The target is DNA gyrase subunit A from Micrococcaceae, possibly a single domain of it: MTPEEELQNQRETLMILEVIIQAIDRHEEVFQAIENTESHVEALAALKELLGVGDMRARVVLDMQVRRFTVSERRNVEEQISLLKQEIGALD

The starting binder is an antibody Fv: VH: QVQLQQSGAELVRAGSSVKMSCKASGYTYKYAAINWVKQRPGQGLEWIGYIDQRNGDTSYNEKFKGKTTLTVDRSSSTAYMQLRSLTSEDAAVYFCARHIIYSPLVKLLFFDSWGQGTTLTVSS VL: DIQMTQTTSSLSASLGDRVTISCRASQDIYYKVNWYQQKPDGTVKLLIYYLDTLQSGVPSRFSGSGSGTDYSLTISNLEHEDIATYFCQQFNSLPVTFGGGTKLEIK

This is the structural model for those sequences.
Amino acid sequence: MTPEEELQNQRETLMILEVIIQAIDRHEEVFQAIENTESHVEALAALKELLGVGDMRARVVLDMQVRRFTVSERRNVEEQISLLKQEIGALD
Amino acid sequence: QVQLQQSGAELVRAGSSVKMSCKASGYTYKYAAINWVKQRPGQGLEWIGYIDQRNGDTSYNEKFKGKTTLTVDRSSSTAYMQLRSLTSEDAAVYFCARHIIYSPLVKLLFFDSWGQGTTLTVSS
Amino acid sequence: DIQMTQTTSSLSASLGDRVTISCRASQDIYYKVNWYQQKPDGTVKLLIYYLDTLQSGVPSRFSGSGSGTDYSLTISNLEHEDIATYFCQQFNSLPVTFGGGTKLEIK
Repeated sequence: MTPEEELQNQRETLMILEVIIQAIDRHEEVFQAIENTESHVEALAALKELLGVGDMRARVVLDMQVRRFTVSERRNVEEQISLLKQEIGALD
Repeated sequence: QVQLQQSGAELVRAGSSVKMSCKASGYTYKYAAINWVKQRPGQGLEWIGYIDQRNGDTSYNEKFKGKTTLTVDRSSSTAYMQLRSLTSEDAAVYFCARHIIYSPLVKLLFFDSWGQGTTLTVSS
Repeated sequence: DIQMTQTTSSLSASLGDRVTISCRASQDIYYKVNWYQQKPDGTVKLLIYYLDTLQSGVPSRFSGSGSGTDYSLTISNLEHEDIATYFCQQFNSLPVTFGGGTKLEIK
């Protein structure tokens, strides 16, 4: 992987981490957005609109295992975001 | 840049053990796992398991639990796979491959970087 | 375990062609499919993850599609460098599993 390809890969990783945090922080809105939908396609469309993301990241949110929403999991993702931003900055 | 450098080819007697390595460089390994994948000649790929580089937690394919042990040395950023009680069925190319660990809430096993493979030959 | 089946083990095509490589899962995998390329020298790389997202550095002539149990990789405008074996992989459940591979040759 070239440095340019690695930077792009890290930016894609960061976007996934950020949508996970958004979904945790807005979990009530996420549930409300999908509870009245009748299909996976409708649920996906609702999440894309709610979260302002494309198909792939909305699919990540739709597949999240809600039983594991804890403060410690949020903290672990925040820590990973901080470290990845440092690495992205070092490559710029 | 991310690189996974695997140890060299092995020729080992049936009944013995072998330990091969996968050295990771060019990235923070705190939130990544090293997977191991078996490829027999002319055949597909079989997932063996992974090890979390940060904390050493493992996940094994049940088919390989009695055969394999995965370990990691964080100081050298090196993952190891030991195969025990070797038979001709173990002769294969073994790859290591990385996936990012995003969260226990999300299982995204995208193998975004691969080692060059280690060829294992088993002699009688 | 989820079985991934690539019924076409070998495929021959001409430069500039459009080829489609199919992969079928033994149960629904909800778009959780990746595609890998293994070159003749044995090196493996990720092409497409989570159905249709291109890995960085992968040409846009590669695309992925599908739903339910049926998924495919499409290569448009085939080039000589595309000589390789292509594997699908599901990540819906552990153990992750791979298709048997489709070897692509240029005639």

The site is mostly helical and rich in acidic residues. The heavy chain's CDR-H3 lies on a nonpolar patch that includes target I16, L17, I20, V60 and M64, while CDR-H1 meets the helix bearing Q80, L83 and E87. The light chain covers target M56, R59 and D63, and both chains reach the target's N-terminal helix around N9.

Binder residues carry the prefix H: or L: and are numbered sequentially along each chain; target residues have no prefix. All structures here are predictions, and every effect on binding is judged by scoring the modelled interface, with nothing measured. Each variant is compared with the parent sequence, the best design up to that point.

The first substitution, H:Y31->F, removes the hydroxyl from a CDR-H1 tyrosine that rests against Q80 and L83. The variant scores level with the parent sequence and is set aside. Phenylalanine keeps both contacts and also touches E79, which suggests that the ring does the packing and the hydroxyl adds little.

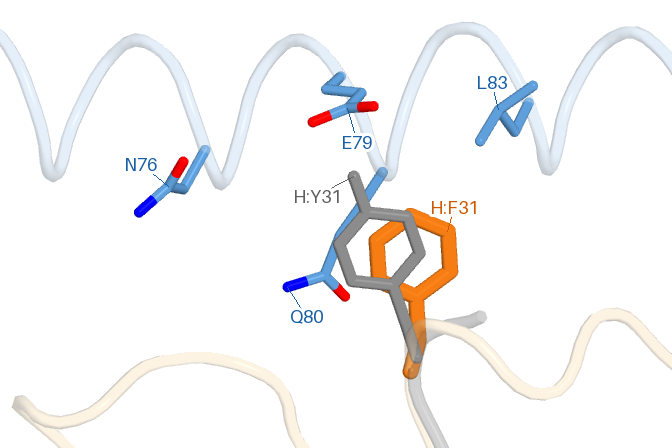
H:Y31->F beside target E79, Q80 and L83, with the old side chain in gray, the new one in orange and target residues in blue. These views use one predicted model apiece and draw its polar contacts as dashes; the text counts only contacts that most of the models share.

In the light-chain framework, L:Y49->R replaces a tyrosine that only grazes E12 and M56. The score is essentially unchanged, and the tyrosine stays. Arginine forms a salt bridge with E12, and the heavy chain gains contacts with M1 and T2, but L:Y50 and L:S56 lose hydrogen bonds to the target backbone. These gains and losses may cancel.

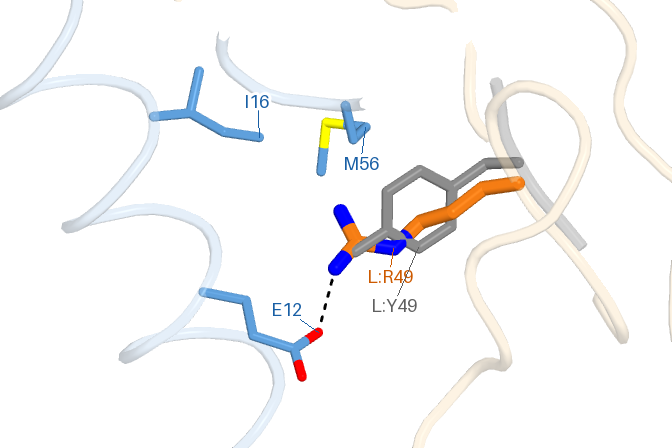
L:Y49->R with target E12, I16 and M56.

One variant combines H:Y31->N with L:K32->Y, changing the ring that lies on Q80 and L83 and the CDR-L1 lysine that forms a salt bridge with D63. It scores far below the parent sequence. The complex can no longer be modelled with confidence, so the new contacts are unknown. Losing both aromatic packing and a charge pair is a plausible cause, but the two effects cannot be separated here.

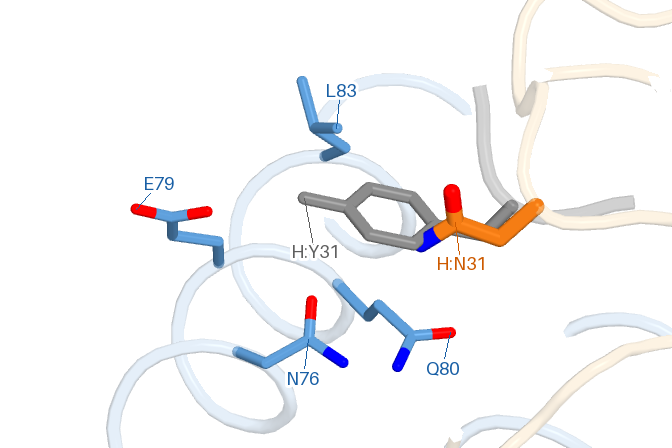
H:Y31->N with target N76, E79, Q80 and L83.

H:T28->D puts a carboxylate on a CDR-H1 residue whose backbone hydrogen-bonds to E87. This variant scores about even with the parent sequence and is not kept. The hydrogen bond gives way to a close approach of two negative charges. Small gains elsewhere, including a bond from the H:V2 backbone to E6, may offset the repulsion.

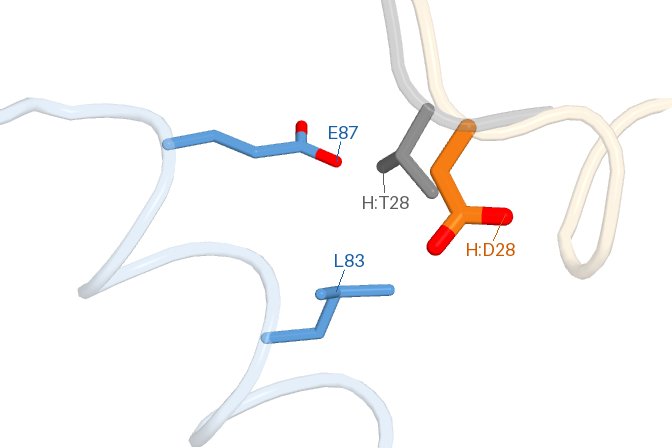
H:T28->D near target L83 and E87.

Its neighbour, which has only marginal contact with E6 and E87, is changed by H:Y27->Q. The result is a tie, leaving the parent sequence in place. Glutamine hydrogen-bonds to Q10 and lies against E87. A polar group must give up water to make such a bond, which may be why there is no net benefit.

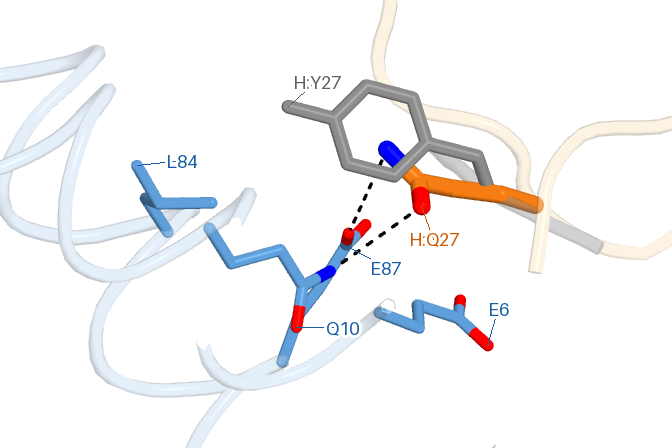
H:Y27->Q among target E6, Q10, L84 and E87.

In CDR-H3, H:V106->W enlarges a valine that sits on I20, V60 and M64. The variant scores above the parent sequence and takes its place. Tryptophan retains those partners and extends to R68, while H:S103 gains hydrogen bonds to R68 and E73. In exchange, H:L105 leaves M64 and H:L108 eases away from V60. The indole probably helps by covering more surface, by resettling the loop, or both.

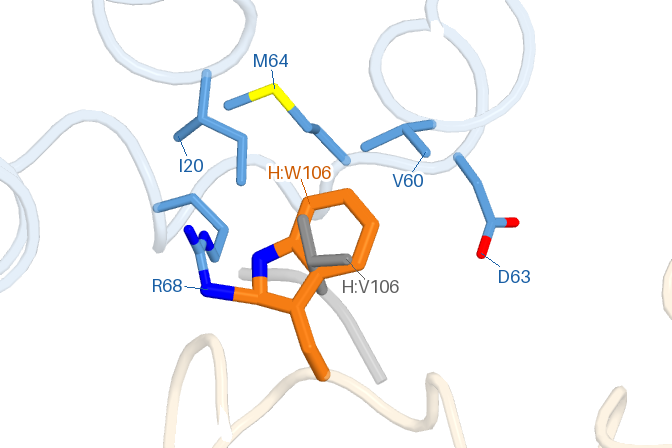
H:V106->W with target I20, V60, M64 and R68.

H:I101->T places a smaller, polar side chain at a CDR-H3 position that just brushes Q80. It too scores above its parent sequence, and is carried forward with H:W106. Threonine makes no consistent target contact in this model. However, H:Y102 now packs against Q80 and H:P104 against I20 and R68, while H:Y29 loses L83 and L84. The benefit appears to be indirect, arising from how the loop is seated.

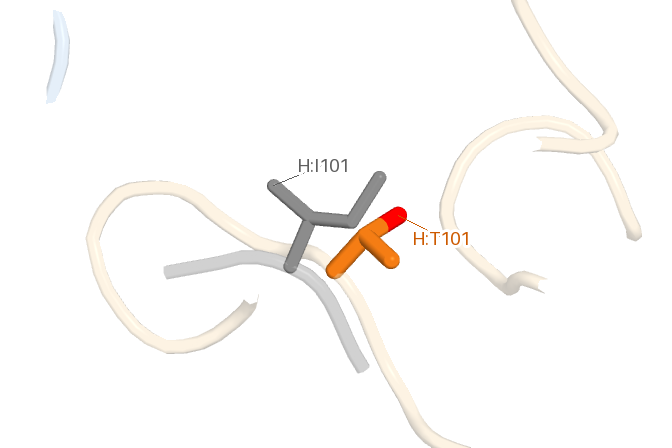
H:I101->T, with no target residue near enough to be drawn.

H:S103->T adds a methyl group to a serine that, in the current parent sequence, hydrogen-bonds to N76. The two designs score alike, so serine is retained. Threonine loses the bond and only skims L17 and Q80, implying that this particular bond contributes little.

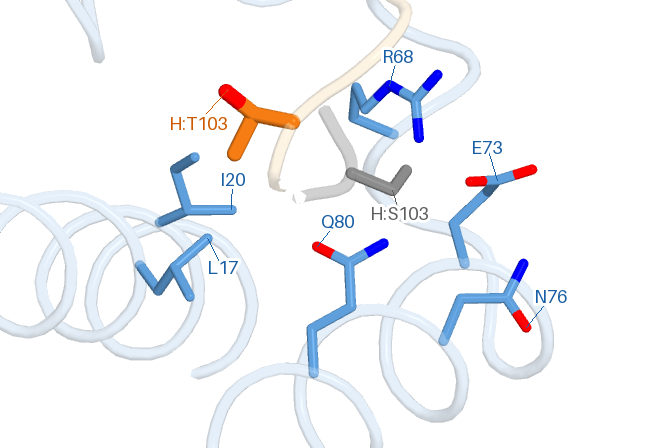
H:S103->T with target L17, R68, E73, N76 and Q80.

H:W106->V restores the original valine, at a stage when the modelled tryptophan makes only glancing contact with R67 and R68. The score falls far below that of the parent sequence. Valine finds no stable partner, H:P104 comes away from I20 and R68, and H:Y102 trades Q80 for I16. Although H:Y29 regains some contact, the result suggests that tryptophan supports the arrangement of the loop even where its own contacts look slight.

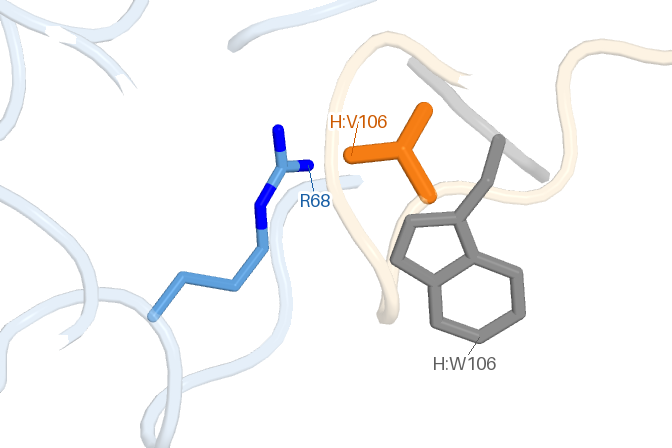
H:W106->V near target R68, with the old binder laid onto the new pose.

L:K32->N exchanges the lysine paired with D63 for a shorter, neutral amide. This variant scores below the parent sequence. Asparagine scarcely reaches D63, and although L:Y50 picks up a hydrogen bond to that aspartate, a neutral donor seems a poor replacement for the salt bridge.

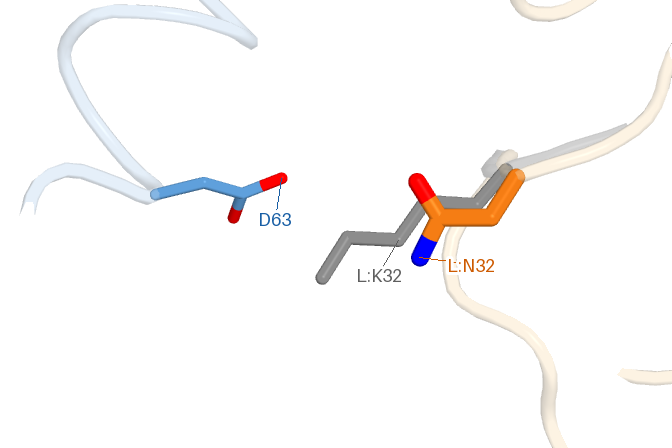
L:K32->N opposite target D63.

H:Y102->K and L:T53->D are introduced together. The CDR-H3 tyrosine lies against T13, L17, Q80 and L84 and hydrogen-bonds to E87, whereas the CDR-L2 threonine sits at the fringe of M56. The pair scores far below the parent sequence and yields no reliable binding geometry. Lysine is probably ill suited to the partly nonpolar surface that the ring covers, but the added aspartate, facing an acidic target, could also be responsible.

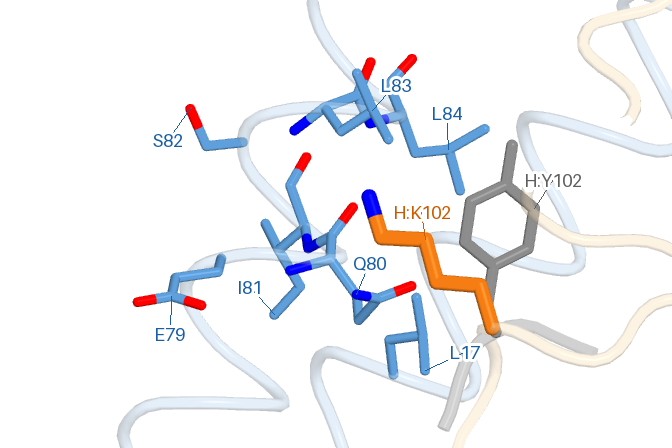
H:Y102->K near target L17, Q80 and L84, with the variant laid onto the earlier design's pose.

H:L108->F brings an aromatic ring to a CDR-H3 position in faint contact with V60. With a score on a par with the parent sequence, it is not adopted. Phenylalanine packs more fully against V60, but H:L105 loses L17, so the change may simply move contact from one part of the loop to another.

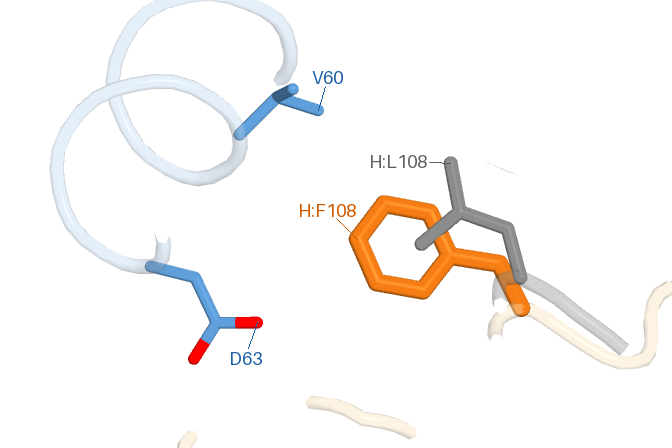
H:L108->F beside target V60 and D63.

In CDR-L2, L:Y50->E and L:L51->D make adjacent residues acidic. The tyrosine covers M56, R59 and V60 and hydrogen-bonds through its backbone to R59, and the leucine also leans on R59. The variant scores far below the parent sequence, and its placement on the target is uncertain. Carboxylates might seem natural partners for an arginine, but D55 and D63 flank this one. Repulsion and lost nonpolar packing are both likely, and neither substitution can be singled out.

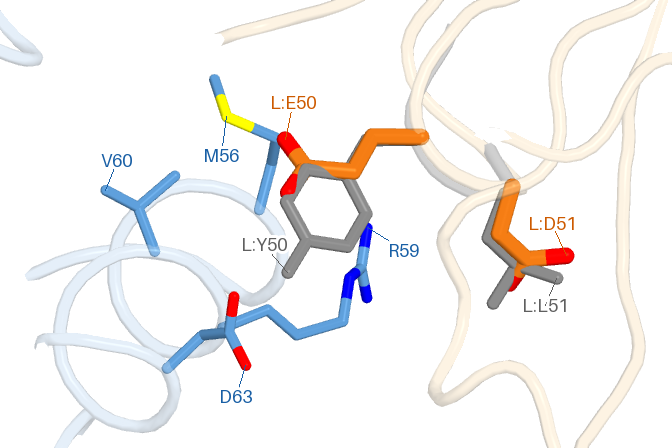
L:Y50->E and L:L51->D near target M56, R59, V60 and D63, with the variant laid onto the earlier design's pose.

H:T28->H revisits the CDR-H1 threonine, now only lightly in touch with E87. Histidine scores below the parent sequence and makes no lasting contact with the target. Since aspartate is tolerated here in an earlier background, size may matter, but the contacts do not explain the result.

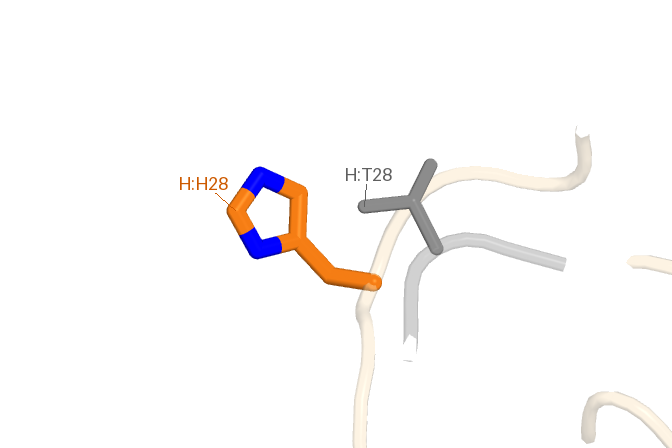
H:T28->H, with the old binder laid onto the new pose and no target residue close enough to be drawn.

L:Q55->L swaps a CDR-L2 amide that hydrogen-bonds to N9 for a hydrocarbon side chain. The score hardly moves, and glutamine remains. Leucine lies loosely by M1 and N9, and L:S56 also loses its bond to N9. These light-chain hydrogen bonds appear to count for little in predicted binding.

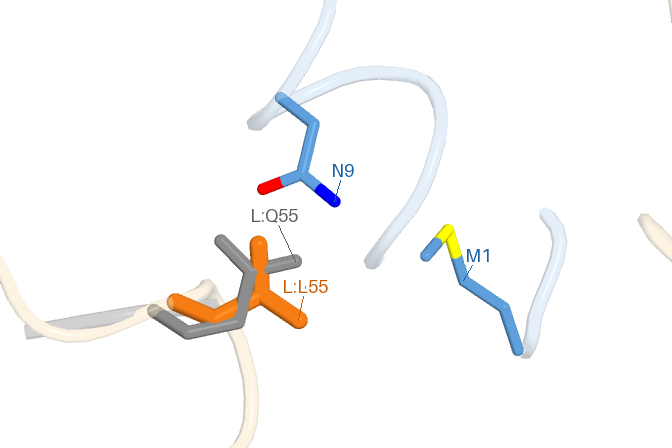
L:Q55->L with target M1 and N9.

H:P104->S and H:L105->A trim the middle of CDR-H3, where proline packs against I20 and R68 and leucine against I16 and L17. Together they score above the parent sequence, and both are carried forward. Serine hydrogen-bonds to E73, while alanine makes only a trace of contact with R68. H:Y102 gives up its packing against Q80, and H:Y29 settles onto Q80 and L84, hydrogen-bonding to the former. A less bulky, more flexible loop may let CDR-H1 sit closer, although the share of each substitution is unknown.

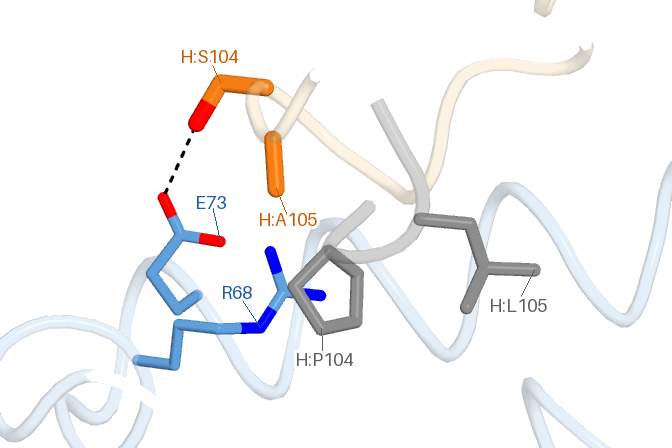
H:P104->S and H:L105->A near target R68 and E73, with the old binder laid onto the new pose.

H:Y31->S removes the ring that still rests on Q80 and L83. The variant scores below the new parent sequence. Serine keeps the contact with Q80 but not with L83. Given that phenylalanine is tolerated and the variant containing asparagine fares badly, this position seems to need enough nonpolar bulk to reach the leucine.

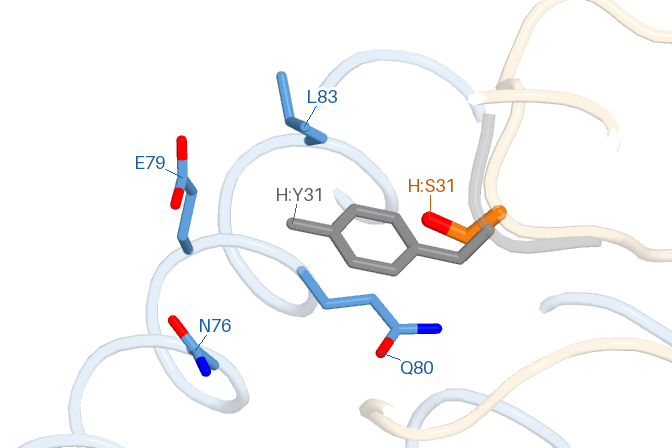
H:Y31->S with target N76, E79, Q80 and L83.

The best design overall carries H:I101->T, H:P104->S, H:L105->A and H:V106->W, all in CDR-H3. It scores far above the starting design, and its interface is predicted with confidence.

Its sequence is: VH: QVQLQQSGAELVRAGSSVKMSCKASGYTYKYAAINWVKQRPGQGLEWIGYIDQRNGDTSYNEKFKGKTTLTVDRSSSTAYMQLRSLTSEDAAVYFCARHITYSSAWKLLFFDSWGQGTTLTVSS VL: DIQMTQTTSSLSASLGDRVTISCRASQDIYYKVNWYQQKPDGTVKLLIYYLDTLQSGVPSRFSGSGSGTDYSLTISNLEHEDIATYFCQQFNSLPVTFGGGTKLEIK

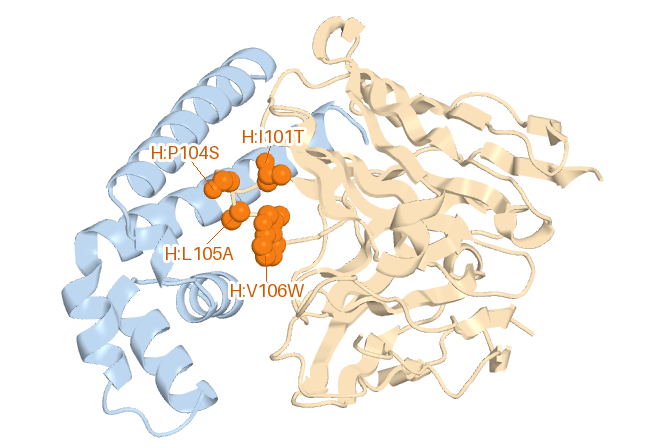
The whole final complex, with the target in pale blue, the binder in pale orange and the side chains that differ from the start as orange spheres.

Against this target, the predictions favor a CDR-H3 that mixes large aromatic residues with small, mostly polar ones. H:Y102 covers T13, I16 and L17, the backbone of H:T101 bonds to Q80, and H:S103 and H:S104 offer hydroxyls to E73, next to a small H:A105. H:W106 is clearly preferred to valine, perhaps for shaping the loop, since it has no firm target contact in the final model. In CDR-H1, the rings of H:Y29 and H:Y31 cover the helix face around Q80 and L83. On the light chain, the favored designs keep the positive charge of L:K32 opposite D63, the packing of L:Y50 and L:L51 around R59, and the salt bridge from L:D52 to that arginine.

The predictions argue against a small polar residue in place of H:Y31, histidine in place of H:T28, and loss of the charge on L:K32. They also disfavor charged replacements for H:Y102, L:Y50 and L:L51, though that evidence comes from paired substitutions. Extra polar contacts with Q10 or E12 bring no computed advantage; the gains in predicted binding come from changes within CDR-H3.